# Mutating a minibinder against an AMP-dependent synthetase/ligase

The target is an AMP-dependent synthetase/ligase domain-containing protein from Bacillales, possibly just one domain of it.

Target sequence: MNTVHIKFWPKRLTKTLTTPKTTLYDNLVVTARRYPDKTAVYYYGAQYSYQEILQQVNNLAGYLQQKLDVQPGDRVILYMQNSPQYLIAFYAILRARAIVVPINPMNTTNELSYYIKDCEVKTAIVGQELFPQIEPLQGSTSLEHIIVATYSDYLPEELKIDNLSSELTAPRKENLKGACLKSP

Starting 72-residue binder: SYNLMVFMMPSDDDDDDDFDFFIFYQPNPFFNGPPGKLKLEDFKPVYELIDDEKDKKNFLKAAKEFIKEYNS

Modelled complex:
Amino acid sequence: MNTVHIKFWPKRLTKTLTTPKTTLYDNLVVTARRYPDKTAVYYYGAQYSYQEILQQVNNLAGYLQQKLDVQPGDRVILYMQNSPQYLIAFYAILRARAIVVPINPMNTTNELSYYIKDCEVKTAIVGQELFPQIEPLQGSTSLEHIIVATYSDYLPEELKIDNLSSELTAPRKENLKGACLKSP
Amino acid sequence: SYNLMVFMMPSDDDDDDDFDFFIFYQPNPFFNGPPGKLKLEDFKPVYELIDDEKDKKNFLKAAKEFIKEYNS
Repeated sequence: MNTVHIKFWPKRLTKTLTTPKTTLYDNLVVTARRYPDKTAVYYYGAQYSYQEILQQVNNLAGYLQQKLDVQPGDRVILYMQNSPQYLIAFYAILRARAIVVPINPMNTTNELSYYIKDCEVKTAIVGQELFPQIEPLQGSTSLEHIIVATYSDYLPEELKIDNLSSELTAPRKENLKGACLKSP
Repeated sequence: SYNLMVFMMPSDDDDDDDFDFFIFYQPNPFFNGPPGKLKLEDFKPVYELIDDEKDKKNFLKAAKEFIKEYNS
């Protein structure tokens, strides 16, 4: 079991009696105002400042609200490996006043179907390698919209690290039926 | 192969320059084989990029604690 590498938000997300989820987004905003150029995220040699992360968060939140009609209280699936895109999506969902439904990447189509039906999910943000698992549920469940994240969009241009998994280095795939998360 | 990301957040109100480091390290769920043990060397792509000495010290502390828990 993998309790050590999932500690980003556990206490704030798992406590049903504690709120508000927008406090996490507000903390990001305050930090970005104080330290706009300071590195917020390190990812395999790439660095992203608080200002860059916040701008990408706000852009994605706007897309969720304006193009995909995500409403306050809606549930949005977040189904991808830890990555800058995971962080951006997490905060964007909170910015939109929606509820993050995190799904372990090891879950398969059948388990996803239960989450989608139980939570009446219309929108999912998914790692590119996991798209085949969720694609069959688009249109056959309440799931209408899939945003695909390609991890290599956030890797550095000159990768100095060997032995990354193929999912991290895979280029953006063409012809996926879903909107693609924009690269930095 | 493993997924590694580090995110920083301010620590306490009393020290505006102190940041905590949150380490996200996850074995690739589609990669066959047990996860290996972590070494401090595995975090070299991060600590080589940290210029601020206080931040680097705090990161190394967090990484050592993470390694200890992960390997236990």

The site centres on a target strand, A40–Y43, flanked by helices and loops, which pairs with the binder's first strand. All structures, and all judgements of whether binding rises, falls or holds, are computed rather than measured. Each candidate is compared with the reference, the best design so far.

## The paired strand and its surroundings

Binder Y2 hydrogen-bonds through its backbone to target Y44, and V6 pairs with and packs against target Y42. Does Y2M/V6T reduce binding? Yes, it is predicted to. The backbone bonds survive, but the packing on Y42 goes, perhaps because threonine's hydroxyl suits an aromatic face less than valine's methyl does.

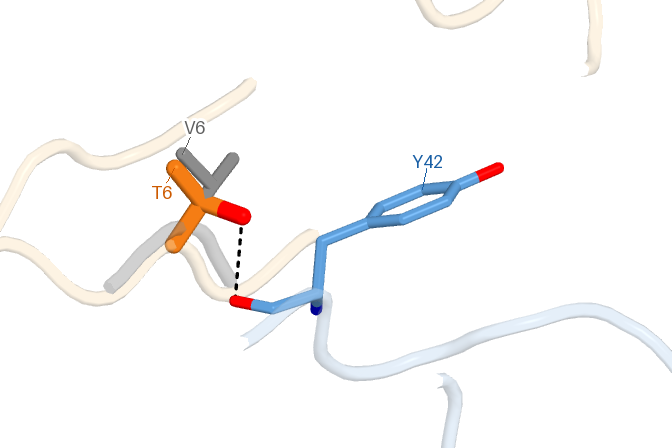
V6T beside target Y42, with the old side chain gray, the new one orange and target residues blue. Only one of the repeated predictions is pictured each time, with dashes for its possible hydrogen bonds; the discussion ignores those that don't recur across predictions.

Besides Y2's bond to target Y44, the binder has F19, on its second strand, lying against target Y35, K38 and Y50. Is Y2S/F19L predicted to improve on the reference? No, it is a large step backward, with no reliable docking. Leucine may cover this aromatic patch poorly, though Y2S could share the blame.

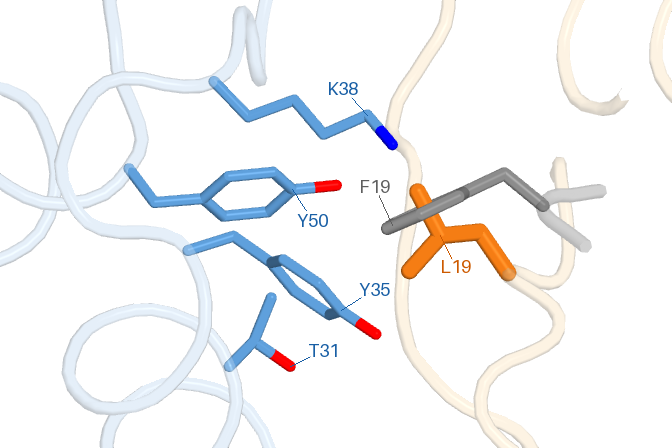
F19L with target T31, Y35, K38 and Y50.

Binder F7 nestles among target W9, A40, L87 and Y91, while F24 touches target N82. Would binding be better or worse after F7M/F24L? Worse, the prediction says, and the binder's placement becomes uncertain. Losing two rigid rings plausibly loosens the fit.

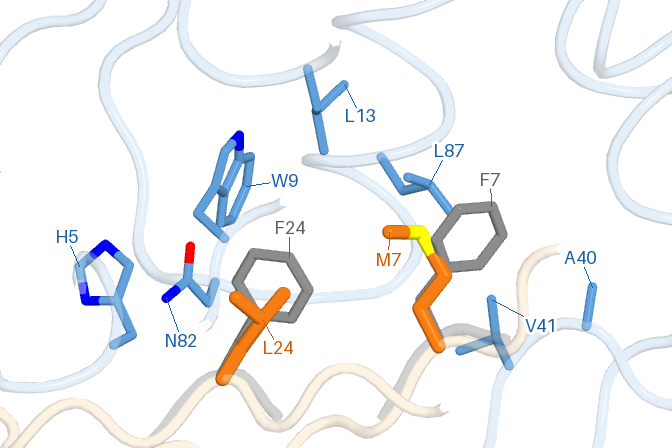
F7M/F24L with target H5, W9, L13, A40, V41, N82 and L87.

The backbone of binder loop residue D16 bonds to target Y35, and I50 rests on target Y42. What does D16T/I50E do to binding? It severely impairs predicted binding, leaving no trustworthy arrangement. A charge replacing hydrophobic cover on Y42 is a likely cost.

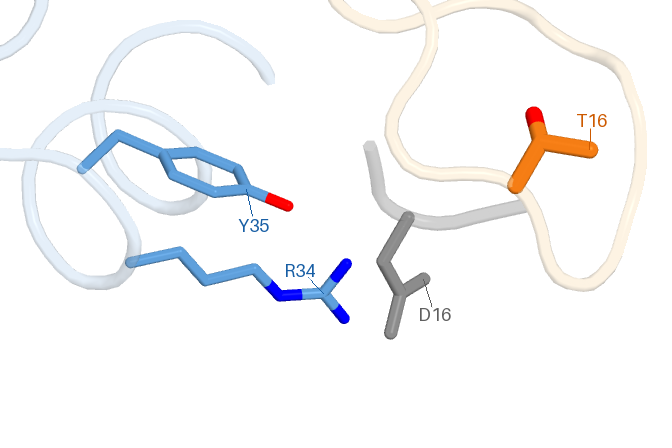
D16T, laid onto the earlier design's pose, with target R34 and Y35.

## Polar contacts at the edges

Binder N28, in a loop, hydrogen-bonds to target E167, and helical D55 forms a salt bridge with target K38. Does N28Y/D55Q weaken binding? Yes, in the model. Y28 lies against target Q81, S165 and E167, and Q55 hydrogen-bonds to K38. The new packing apparently fails to repay the lost polar contacts, which include binder N3's bond to Q81.

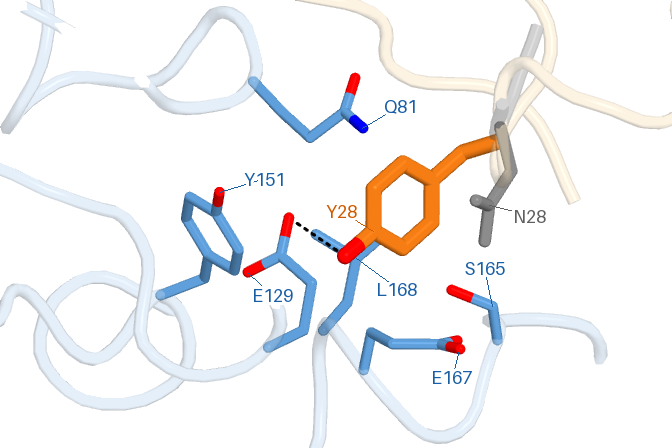
N28Y with target Q81, E129, Y151, S165, E167 and L168.

Binder N3 bonds to target Y44, Q81 and N82 and touches L168, while N28 bonds to target E167. Is N3L/N28T expected to beat the reference? No, they are roughly equal, so the reference stays. The binder shifts, L3 only grazes Y44 and T28 finds no lasting partner. These polar contacts seem dispensable.

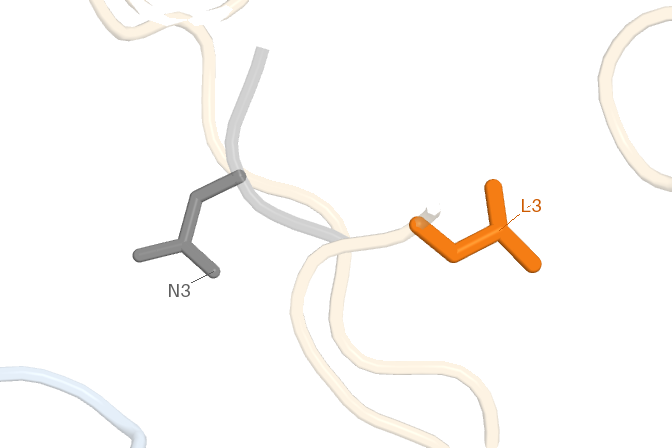
N3L, with the old binder laid onto the new pose and no target residue close enough to draw.

## The first strand and first helix

Binder M8 makes backbone bonds to target A40 and Y50 and packs against Y42, while helical P45 touches target I161. Would M8K/P45S bind better or worse? Far better, by prediction, and it becomes the reference. K8 keeps both bonds and now leans on Y50, S45 has no stable contact, and binder F22 and F24 reach target P10. D55's salt bridge disappears. Lysine's long chain may suit the tyrosine, or removing proline may ease the helix, but the two effects cannot be separated.

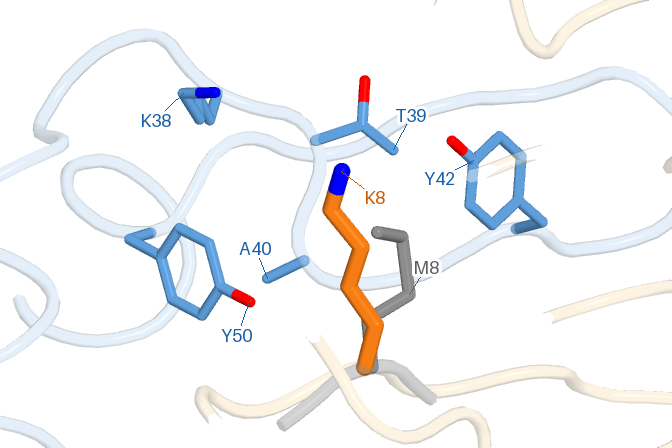
M8K with target K38, T39, A40, Y42 and Y50.

## The binder's loops and the Y42 patch

In this reference, binder D16 only brushes target Y35, and F30 has no consistent partner. How does D16W/F30L affect binding? It impairs it, according to the computation. W16 packs against target V30 and R34 and bonds to Y35 through its backbone, while L30 stays unengaged. Binder Q26 loses its bond to target H5, but the contacts offer no clear explanation.

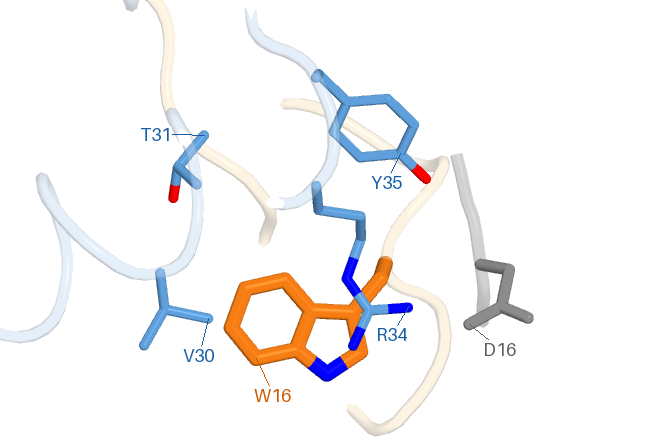
D16W with target V30, T31, R34 and Y35.

Binder S1 skims target N163–S165, and P29 sits against target M106. Does S1D/P29I reduce binding? Yes, predicted binding falls. D1 remains peripheral, and I29 adds target Q81 and P105, but binder N3 loses its backbone bond to target Y44. Proline's stiffness may be worth more than the extra reach.

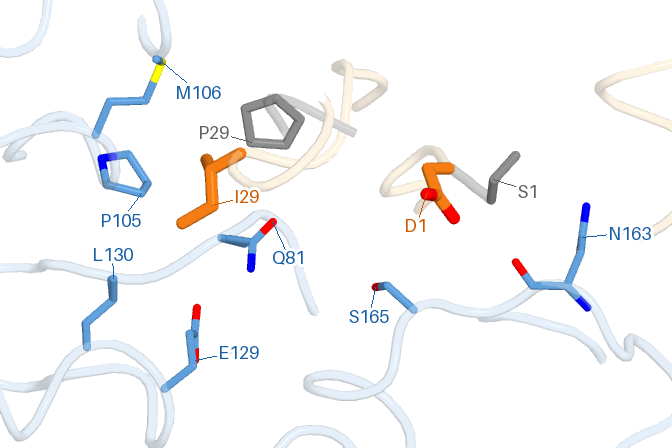
S1D/P29I with target Q81, P105, M106, E129, L130, N163 and S165.

Binder L49, in the first helix, covers target Y42, G45 and Q47, and I50 also meets Y42. Is L49K/I50Y a predicted improvement? No, it is a major setback, and the complex cannot be modelled with confidence. A charge and a bulky ring probably fit poorly where two aliphatic side chains shield Y42.

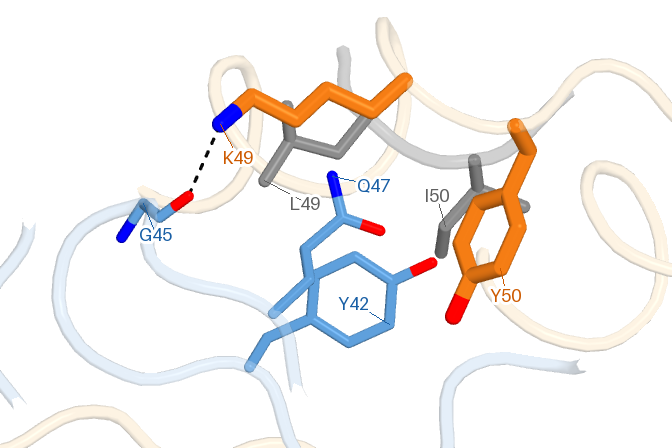
L49K/I50Y with target Y42, G45 and Q47.

Binder D16 is just within reach of target Y35, and P27 packs against target V4. Would binding be better or worse after D16L/P27V? Worse, by the model's account. L16 meets target R34, but V27 loses hold of V4, and binder N28 loses a bond to target S165. Proline may help position this stretch.

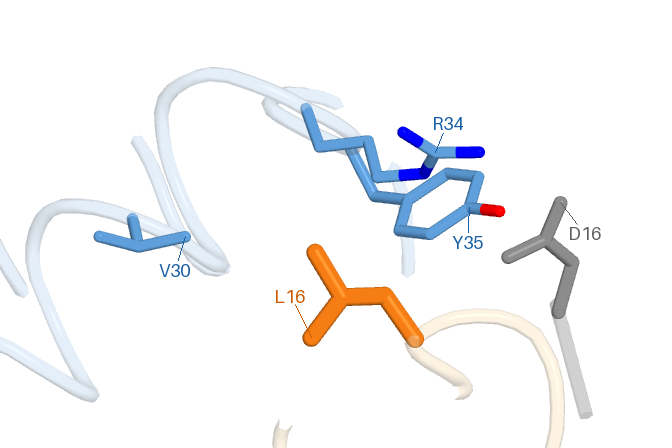
D16L, with the old binder laid onto the new pose, beside target V30, R34 and Y35.

Binder S1 lies loosely by target N163–S165, and L49 spans target Y42, G45 and Q47. What does S1T/L49S do? It lowers predicted binding. T1 stays marginal, while S49 still touches Y42 and Q47 and gains a backbone bond to Q47, but gives up G45. Serine likely buries less of this patch than leucine.

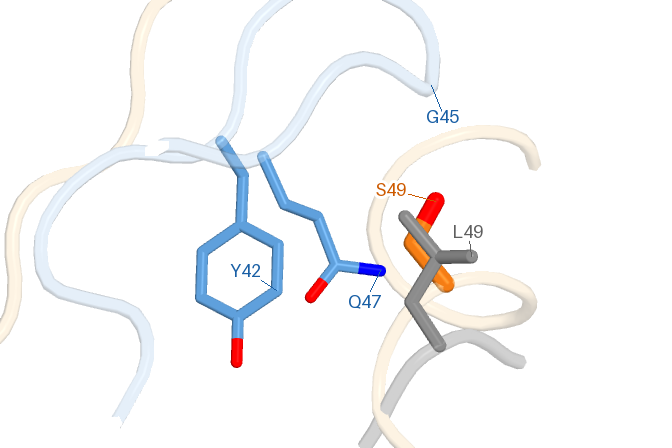
L49S with target Y42, G45 and Q47.

## The aromatic contacts and both strands

Binder D16 grazes target Y35, and F19 lies against target Y35, K38 and Y50. Does D16N/F19R reduce binding? Yes, the predicted drop is steep. Neither new residue holds a contact, and binder K8 ends up near the like charge of target K38. Arginine is probably unwelcome beside that lysine and a poor substitute for the ring.

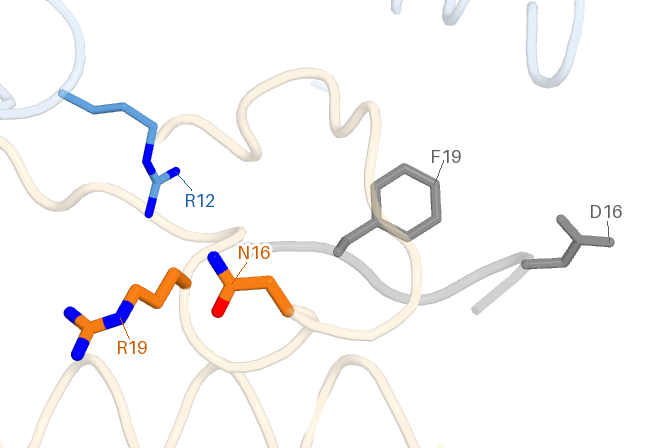
D16N/F19R, with the old binder laid onto the new pose, and target R12.

Binder F7 packs among target A40, L87 and Y91, and loop residue D17 hydrogen-bonds to and rests against target Y35. Is F7M/D17W expected to improve on the reference? No, it falls far behind, with no dependable binding position. It may weaken a hydrophobic anchor and a polar contact together.

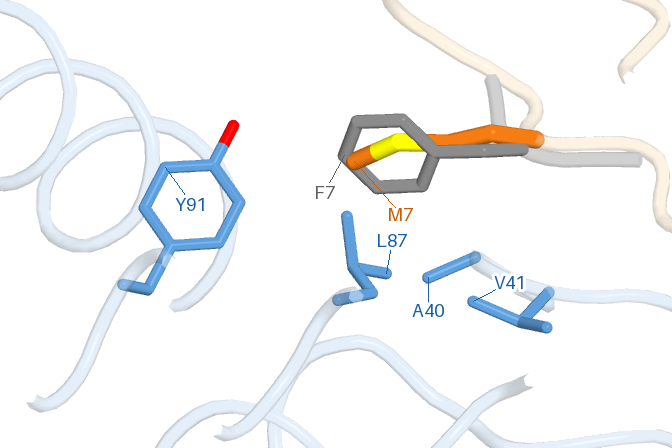
F7M with target A40, V41, L87 and Y91.

With binder F7 in that same pocket and F30 lacking a regular partner, would F7M/F30Y bind better or worse? Worse, as modelled. Y30 reaches target E129, L130 and E167, but M7 keeps only L87 and Y91, losing A40. Every candidate with F7M loses ground, which suggests the pocket prefers a ring, although the mutation is never tested alone.

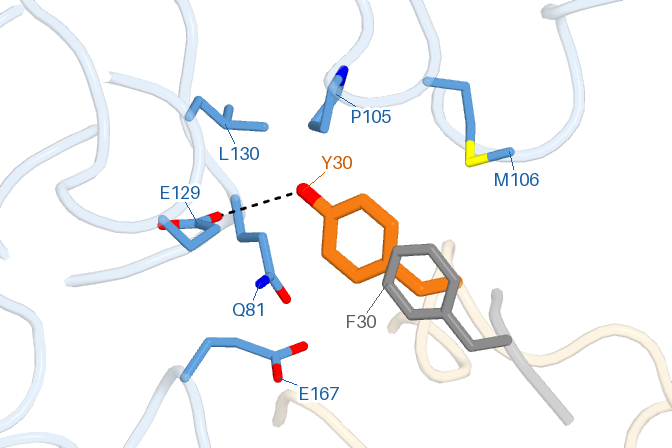
F30Y with target Q81, P105, M106, E129, L130 and E167.

Binder L4 makes a backbone bond to target Y44, and Y25, on the second strand, lightly touches target F8 and N82. What does L4I/Y25V do to binding? It enhances predicted binding and becomes the reference. Both new residues only skim the target, but the binder shifts: its N3 now packs against and hydrogen-bonds to Y44, and its K8 bonds to the backbone of target T39. Isoleucine and valine favor strands, so the benefit may be indirect.

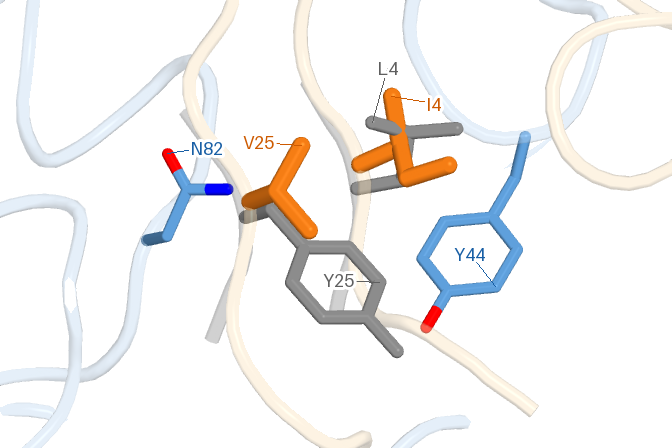
L4I/Y25V with target Y44 and N82.

## The whole interface

The best design carries L4I/M8K/Y25V/P45S. Its complex is modelled with confidence, and it is predicted to bind far better than the start.

Final sequence: SYNIMVFKMPSDDDDDDDFDFFIFVQPNPFFNGPPGKLKLEDFKSVYELIDDEKDKKNFLKAAKEFIKEYNS

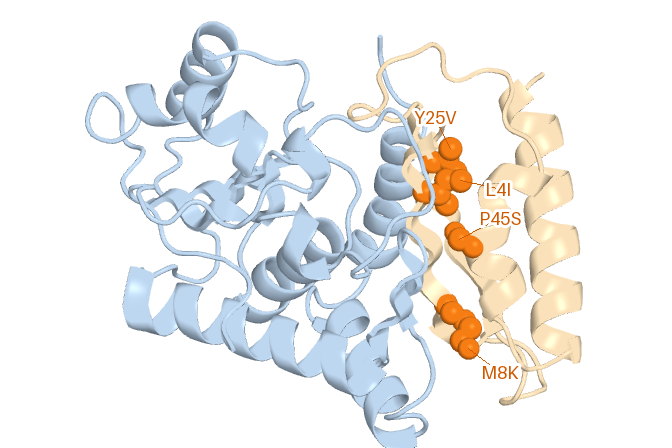
The final complex, with the target pale blue, the binder pale orange and side chains that differ from the start as orange spheres.

The predictions favor a binder strand paired with target A40 and Y42, with valine at 6 against Y42 and phenylalanine at 7 against A40, V41, L87 and Y91. They also favor phenylalanine at 19 beside target Y35 and K38, and aliphatic residues at 49 and 50 over Y42. Binder M5 adds hydrophobic packing on target V41, Y43 and P84, though it goes untested. Lysine at 8 with serine at 45, and branched residues at 4 and 25, are supported only as pairs.

The predictions argue against charged or small polar residues over target Y42, and against replacing binder F7, F19, P27 or P29. Every candidate replacing binder D16 also fares worse, and in the final model it forms a salt bridge with target R34. Since mutations always come in pairs, these preferences are inferences, and extra contacts at the rim do not by themselves signal better predicted binding.